# Antibody Fv design against Immunity protein 50

The target is Immunity protein 50 from Bacteroidota, or possibly one domain of it: MNFENFYWHDAIIKNIVINRNSPGIKDEIEIEIIFPNNNERVNFIFEGVYWVKMNLNFGIIADESILQAHLLKKDDKDLINLCSLWKGNVSSVELNVYEILLNSTGGKIKIIARRFKVDKL

The starting Fv, numbered sequentially along each chain, is: VH: DVQLQESGPSLVKPSQTLSLTCSVTGDSITNGFWSWIRKFPGNRLEYMGFVLDEEHIFYNPSLKSRISITRDTSKNQYYLDLNSVTTEDTATYYCANEVFGYWGQGTLVTVSA VL: DIVLTQSPATLSVTPGNSVSLSCRASQSVRKHLHWYQQKSHESPRLLIKYASTLQSGIPSRFSGSGSGTDFTLSINSVETEDFGMYFCQQSHDAHRTFGGGTKLEIK

The predicted pose of the binder on its target:
Amino acid sequence: MNFENFYWHDAIIKNIVINRNSPGIKDEIEIEIIFPNNNERVNFIFEGVYWVKMNLNFGIIADESILQAHLLKKDDKDLINLCSLWKGNVSSVELNVYEILLNSTGGKIKIIARRFKVDKL
Amino acid sequence: DVQLQESGPSLVKPSQTLSLTCSVTGDSITNGFWSWIRKFPGNRLEYMGFVLDEEHIFYNPSLKSRISITRDTSKNQYYLDLNSVTTEDTATYYCANEVFGYWGQGTLVTVSA
Amino acid sequence: DIVLTQSPATLSVTPGNSVSLSCRASQSVRKHLHWYQQKSHESPRLLIKYASTLQSGIPSRFSGSGSGTDFTLSINSVETEDFGMYFCQQSHDAHRTFGGGTKLEIK
Repeated sequence: MNFENFYWHDAIIKNIVINRNSPGIKDEIEIEIIFPNNNERVNFIFEGVYWVKMNLNFGIIADESILQAHLLKKDDKDLINLCSLWKGNVSSVELNVYEILLNSTGGKIKIIARRFKVDKL
Repeated sequence: DVQLQESGPSLVKPSQTLSLTCSVTGDSITNGFWSWIRKFPGNRLEYMGFVLDEEHIFYNPSLKSRISITRDTSKNQYYLDLNSVTTEDTATYYCANEVFGYWGQGTLVTVSA
Repeated sequence: DIVLTQSPATLSVTPGNSVSLSCRASQSVRKHLHWYQQKSHESPRLLIKYASTLQSGIPSRFSGSGSGTDFTLSINSVETEDFGMYFCQQSHDAHRTFGGGTKLEIK
């Protein structure tokens, strides 16, 4: 499953869930998205999350649309910093850097996680 | 209350670089898109580009070879550099966060020998 | 580039009458279409965002409608302070573009 192959532009975020019931055992972030090409409602589940940064702006009456989203390269500064701070604790773990830029609010979501999966809703 | 103020020269010679500063008060420039927009004689508006952060800067394709937008979060300022100007770059320049409706007052820059 | 075509270029109206201004996009921008007013020697003023949402502080005589490629700004009972330029802008693409404007002037 390739993160880059989804029709991200103009997709709409409907919900973001950060589950902290079992830290270290089940570190997941869920993002519910409606895609514009078929109005398909899907849930993106990022698994094995080690780091997240969200810069979100509220108070705008508009759908939370996506400008673009990417799987970033392994030379990403936040990934390098994460690996430096954790040293050997993450050296054996393959991590992916997911980035979503928000058009409507000018925000962004960046997730460093082991993988993602997609559940249709 | 968010305020934006453009500053820089009002007269620039052809082939030089036009450099402008936008000073922002009342909000952090780390929040949202911060834009440069210009208005030509004859009431035509042109979107020049925006900065979200140092890794996400967009430029109008027609200007991409000559434009640079940067920011300094410690001063809460962002900047426009437009290289190799001609008389066709004569315009009123605005800084804006247009999604929230925040605009500077505008600064007229004339490019003339 | 997404081209925004505004019509008419100039609209003459007697205060108290109602008007509609058109903006057409060369391709769908869904609801990512915004309306601005600009009076002489002033900065642009956001009136309508996302096709139909009235910006805080804007009189209710202004309204917007449309989606996709065809958009309308309506002004009920034009007042003397409403004369000036009106621009549409799309934010569907990272390369934002403006329409050419409609000048609203006194008849």

Nothing here comes from measurement; every structure and every effect on binding is a prediction.

1. Introduced into the binder, heavy-chain H56W gives a predicted affinity that is compromised. In CDR-H2, H56 hydrogen bonds to target E99 and rests against target L101, both strand residues. The variant cannot be placed reliably on the target, perhaps because tryptophan is too bulky to reproduce that arrangement. The starting design remains the current lead.

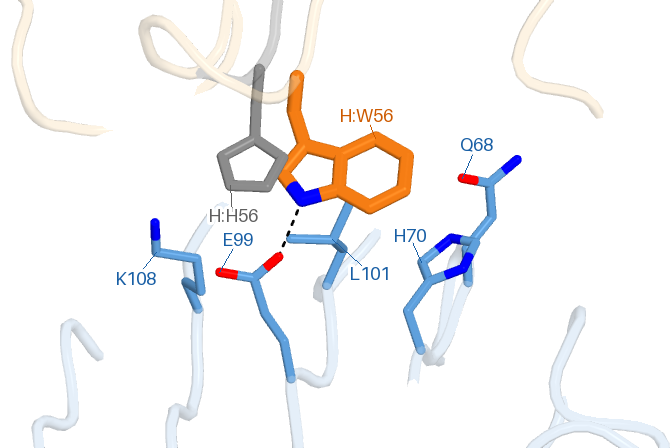
Heavy-chain H56W is shown with target Q68, H70, E99, L101 and K108, with the old side chain in gray, the new one in orange and target residues in blue. Here and below, any dashes link polar atoms that lie close in one sampled model; the discussion ignores those that don't recur across predictions.

2. Probably, heavy-chain F100M + light-chain R96L leaves the binder holding the target far less tightly. In the current lead, F100 in CDR-H3 lies against target I60, and R96 in CDR-L3 hydrogen bonds to target N103. The pair removes both an aromatic ring and a hydrogen-bond donor, and no dependable binding mode emerges. Neither substitution can be blamed individually, and both are dropped.

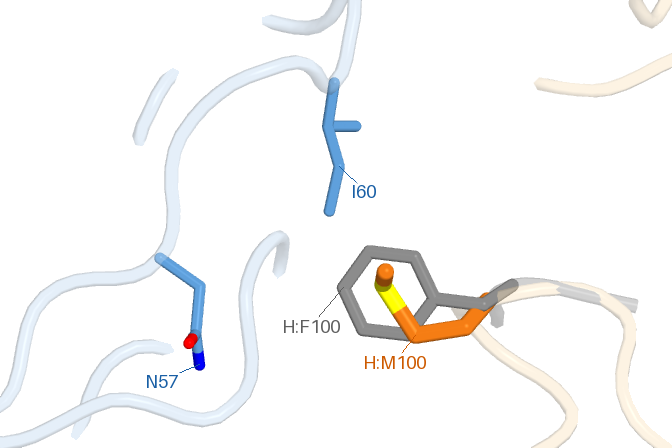
Heavy-chain F100M is shown near target N57 and I60, with the variant laid onto the current lead's pose.

3. A quick look at light-chain Y50D: it seems, in the model, to hurt binding. Y50 in CDR-L2 covers target loop residues I60, A62 and S104 and hydrogen bonds to the S104 backbone. The variant's placement is uncertain, but a short, charged aspartate is plausibly a poor match for this partly nonpolar patch. Tyrosine stays.

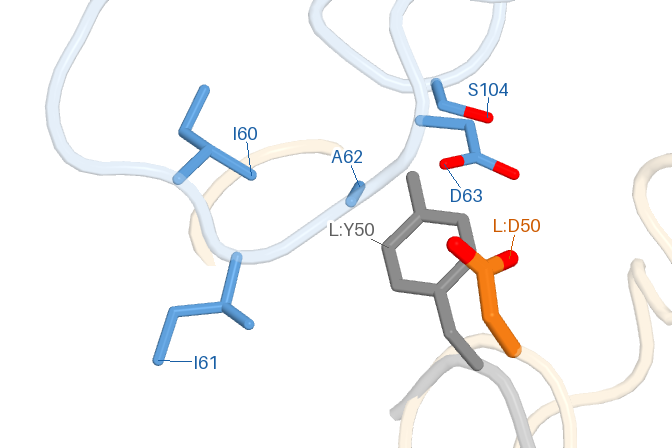
Light-chain Y50D is shown with target I60, I61, A62, D63 and S104.

4. If you make heavy-chain D53E, predicted binding to the target goes down. D53 in CDR-H2 forms a salt bridge with target K108. Glutamate keeps the charge but adds a methylene, and the complex is no longer modelled with confidence. This suggests that the carboxylate's reach matters, and aspartate is retained.

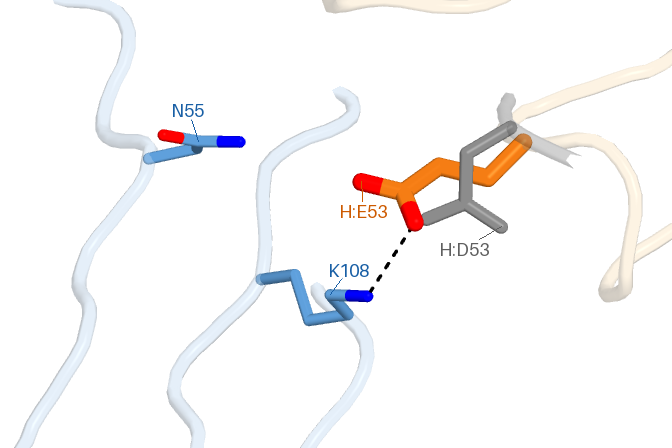
Heavy-chain D53E is shown with target N55 and K108.

5. For the heavy-chain F33L variant, the computed verdict is an equivalent binder. F33 in CDR-H1 sits against target N103 and G106, whereas leucine keeps only G106. Meanwhile, heavy-chain V99 gains contact with target I60 and T105, which may offset the loss. The current lead is unchanged.

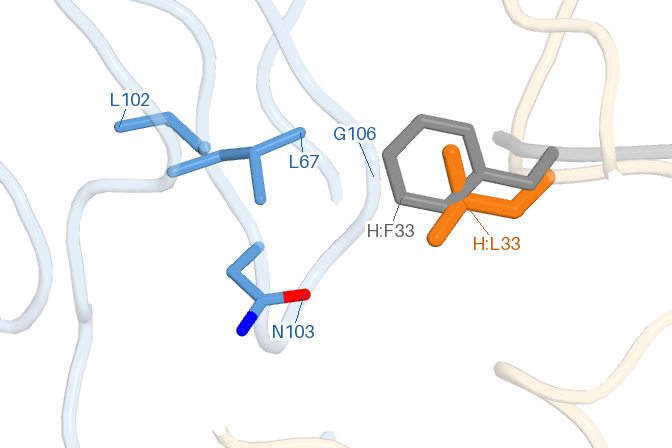
Heavy-chain F33L is shown with target L67, L102, N103 and G106.

6. With light-chain Y50K introduced, the expected affinity is compromised. Lysine replaces the ring that covers target I60, A62 and S104, and the variant finds no reliable placement. Since both charges fare poorly here, the patch may prefer a flat, largely uncharged side chain. The substitution is discarded.

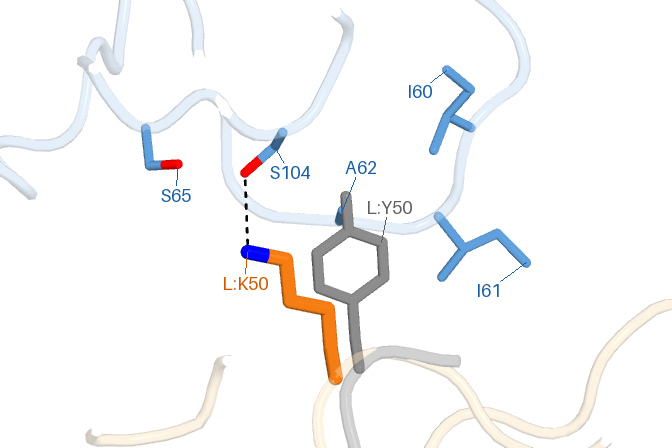
Light-chain Y50K is shown with target I60, I61, A62, S65 and S104.

7. Light-chain Y50K + T53P probably leaves the binder attached less tightly. T53, also in CDR-L2, only grazes target I61 in the current lead, and proline would constrain the backbone there. The binding mode is again uncertain. Y50K is unfavorable alone, so the result shows only that proline does not rescue it. Neither is kept.

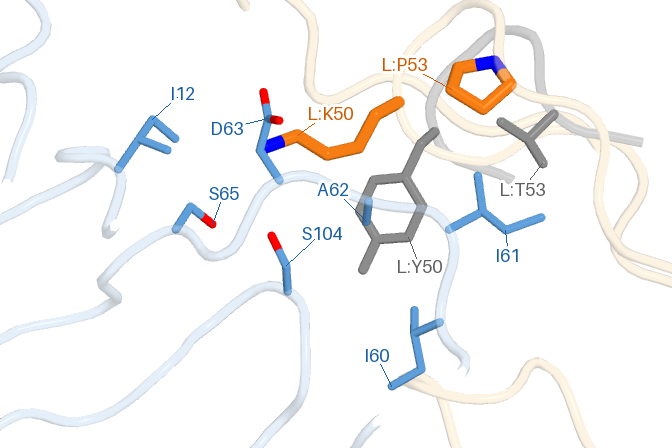
Light-chain Y50K + T53P is shown with target I12, I60, I61, A62, D63, S65 and S104.

8. At a glance, light-chain D93N seems binding-neutral in the prediction. D93 in CDR-L3 merely brushes target H9. Asparagine brushes H9 and L67, while heavy-chain F100 picks up target N57. The charge appears to matter little at this marginal position, and the current lead stands.

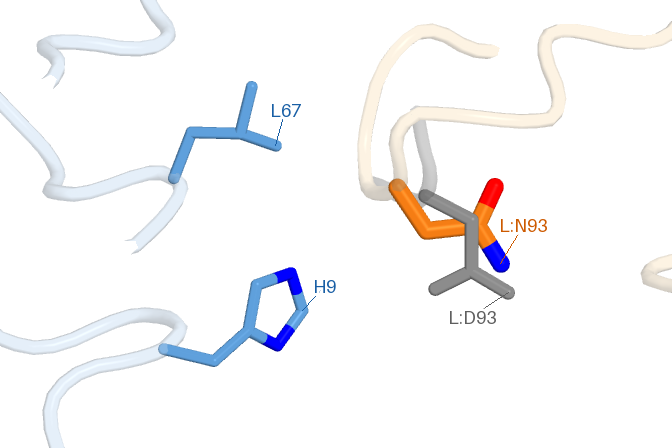
Light-chain D93N is shown with target H9 and L67.

9. Make heavy-chain L52W, and modelled binding goes up. L52 in CDR-H2 hardly reaches target L101 and G106, but tryptophan settles against both and against L67. The broad indole likely covers hydrophobic strand surface that leucine leaves exposed. Heavy-chain V99 and F100 also gain contact with target T105 and N57, respectively. This variant becomes the current lead.

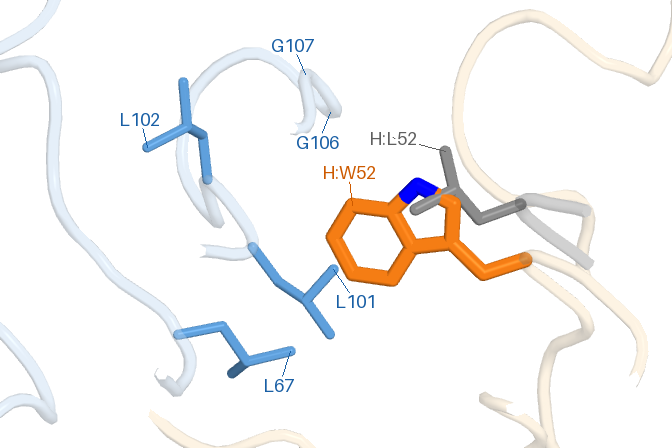
Heavy-chain L52W is shown with target L67, L101, L102, G106 and G107.

10. The predicted verdict on heavy-chain F100V is a severely impaired binder. F100 now lies against target loop residues N57 and I60, and with valine the complex has no trustworthy arrangement. A short, branched side chain probably cannot span the same space. This fits variant 2, which also lacks the ring, and phenylalanine stays.

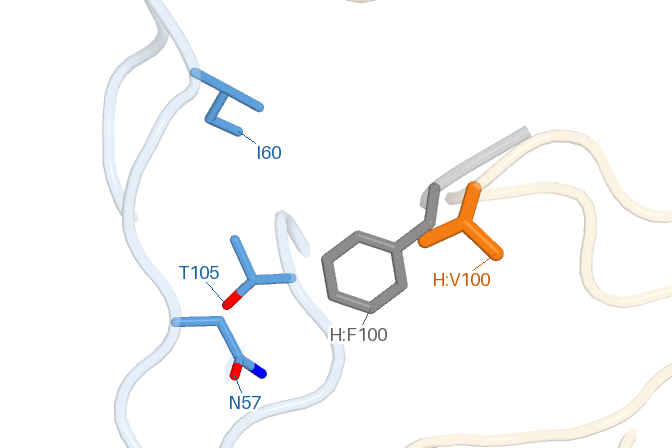
Heavy-chain F100V is shown with target N57, I60 and T105.

11. Introducing heavy-chain H56N gives a computed affinity that is improved. Like histidine, asparagine hydrogen bonds to target E99 and contacts L101, while light-chain R30 loses its hydrogen bond to the target D10 backbone. These contacts do not explain the gain, though the contrast with tryptophan suggests that a compact polar residue fits best. N56 joins the current lead.

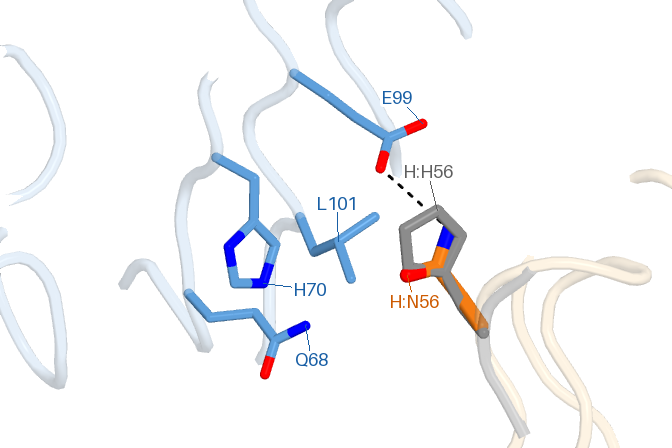
Heavy-chain H56N is shown with target Q68, H70, E99 and L101.

12. Heavy-chain G32R is likely to leave the binder gripping the target less tightly. G32 in CDR-H1 just skims target G106, whereas arginine hydrogen bonds to target N57. Elsewhere, heavy-chain W52 loses target L102, and heavy-chain V99 loses target T105. Light-chain H32 switches its hydrogen bond from target D10 to S65, light-chain H92 bonds to D10, and light-chain Y50 regains target I60. The long side chain may shift the interface at a cost greater than the new contacts repay. Glycine is retained.

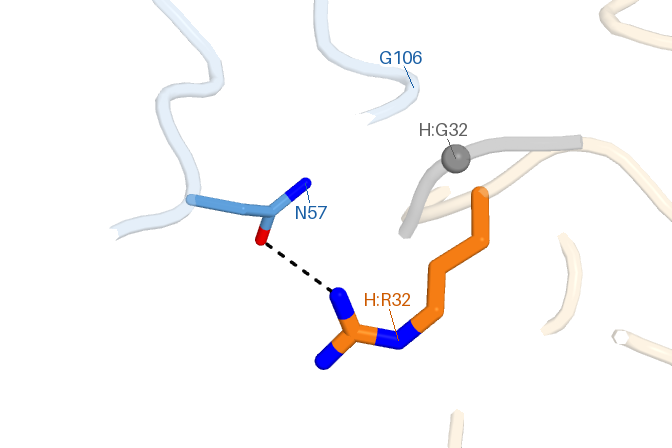
Heavy-chain G32R is shown with target N57 and G106.

13. On a quick pass, light-chain Y50H seems to help predicted binding. Tyrosine in the current lead contacts target A62 and S104 and hydrogen bonds to the S104 backbone. Histidine keeps only A62, so the contacts do not account for the improvement. A smaller ring may simply sit more comfortably between these loops. H50 is carried into the current lead.

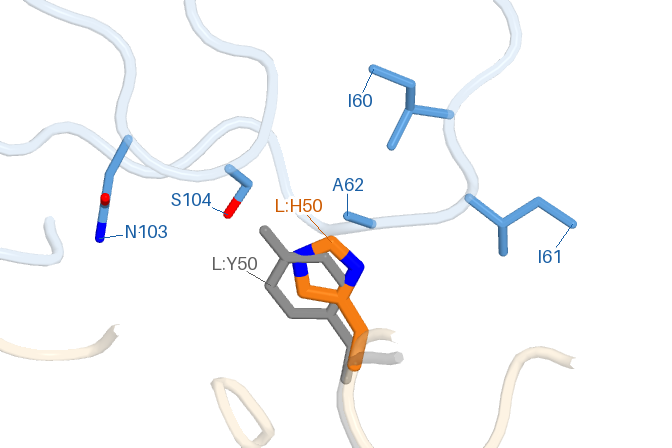
Light-chain Y50H is shown with target I60, I61, A62, N103 and S104.

14. If you make light-chain H50W, expected binding goes down. Tryptophan extends the contact from target A62 to I60 and S104, yet the extra coverage does not pay. Taken with the other variants here, this suggests a site suited to a small, mostly neutral ring. Histidine stays.

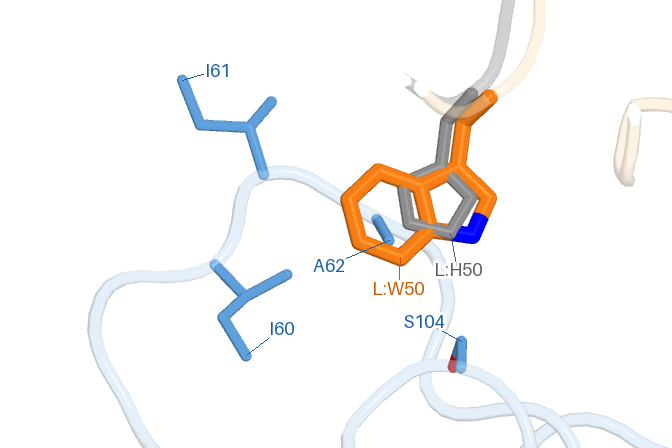
Light-chain H50W is shown with target I60, I61, A62 and S104.

15. For heavy-chain F58Y + light-chain S91R, the modelled verdict is an equivalent binder. F58 in CDR-H2 rests on target L67 and Q68, but tyrosine makes no lasting contact. In CDR-L3, R91 keeps the hydrogen bond that S91 makes through its backbone to target N103. Heavy-chain F33 gains target L67, L101 and L102, while heavy-chain W52 loses L67, L102 and G106. The gains and losses may cancel, and the pair is not adopted.

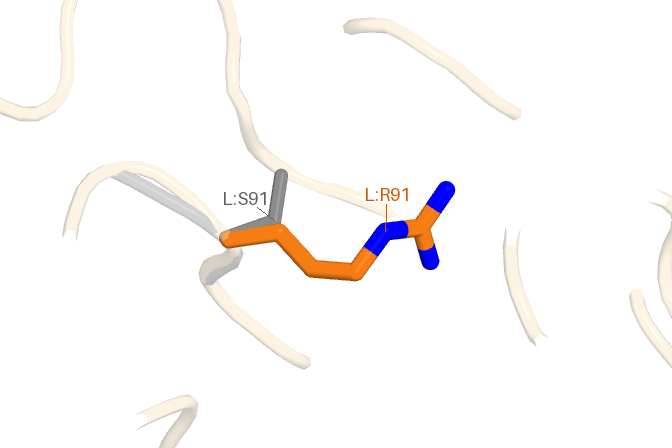
Light-chain S91R is shown, with no target residue close enough to be drawn.

16. Introduced together, heavy-chain E98L + light-chain S91R give a predicted affinity that is improved. Neither glutamate nor leucine at this CDR-H3 position consistently touches the target, and R91 preserves the backbone hydrogen bond to target N103. Heavy-chain N31 gains target N55, and heavy-chain F33 gains target L67 and L101, while heavy-chain W52 gives up L67, L102 and G106. The benefit is probably indirect, perhaps through altered loop packing. Neither substitution is tested alone, so the credit belongs to the pair, and both enter the current lead.

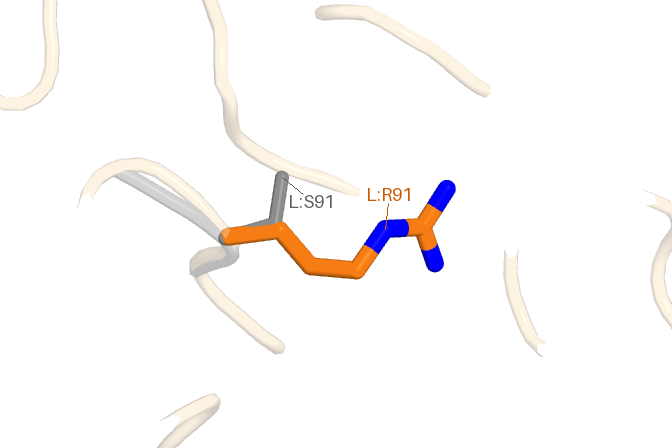
Light-chain S91R appears without target residues, as none is near enough to be drawn.

17. Probably, heavy-chain F50L leaves the binder holding the target much less tightly. F50 in CDR-H2 lies against target L67, a contact that leucine does not sustain. Heavy-chain N31 loses target N55, and heavy-chain F33 loses target L67 and L101. Heavy-chain W52 regains L67 and G106, and heavy-chain F58 meets target Q68, apparently without compensating. The F50 ring may both cover L67 and support its neighbors, and it is retained.

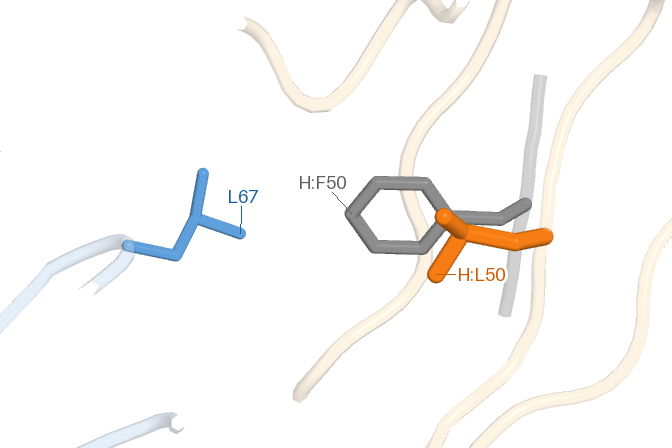
Heavy-chain F50L is shown with target L67.

The best design overall is variant 16, carrying heavy-chain L52W + H56N + E98L and light-chain Y50H + S91R. It is predicted to bind far better than the starting design, with a confidently modelled interface.

Its sequence is: VH: DVQLQESGPSLVKPSQTLSLTCSVTGDSITNGFWSWIRKFPGNRLEYMGFVWDEENIFYNPSLKSRISITRDTSKNQYYLDLNSVTTEDTATYYCANLVFGYWGQGTLVTVSA VL: DIVLTQSPATLSVTPGNSVSLSCRASQSVRKHLHWYQQKSHESPRLLIKHASTLQSGIPSRFSGSGSGTDFTLSINSVETEDFGMYFCQQRHDAHRTFGGGTKLEIK

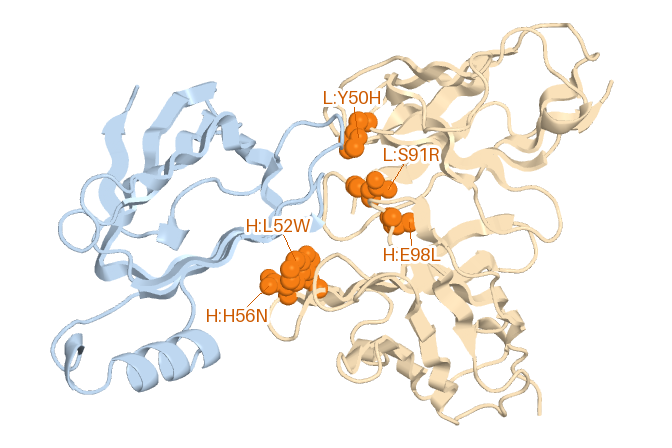
The final complex is shown with the target in pale blue, the binder in pale orange and the side chains that differ from the start as orange spheres.

Against this target, the predictions favor aromatic coverage of the hydrophobic strand surface around target L67 and L101. Heavy-chain F50 meets L67, and heavy-chain W52 lies along L101, G107 and K108 while hydrogen bonding to the G106 backbone. Heavy-chain F33 spans L67, L101, L102, N103 and G106, although leucine is tolerated there in the starting design. Heavy-chain F100, beside target N57, appears to need its ring.

At the polar sites, the predictions favor compact side chains: heavy-chain D53 for target K108, heavy-chain N56 for target Q68 and E99, and light-chain H50 against target A62. The final model also pairs light-chain R30 with target D10 and D63, and light-chain H32 with D10. Target N103 hydrogen bonds with light-chain R96 and the backbones of light-chain R91 and H92, though the value of these bonds is not tested separately. Heavy-chain L98 and light-chain R91 are favored as a pair.

The predictions argue against replacing heavy-chain F50 or F100 with smaller aliphatic residues, lengthening heavy-chain D53, or placing bulky residues at heavy-chain 32 or 56. At light-chain 50, they disfavor aspartate, lysine and tryptophan, the last even though it touches more of the target.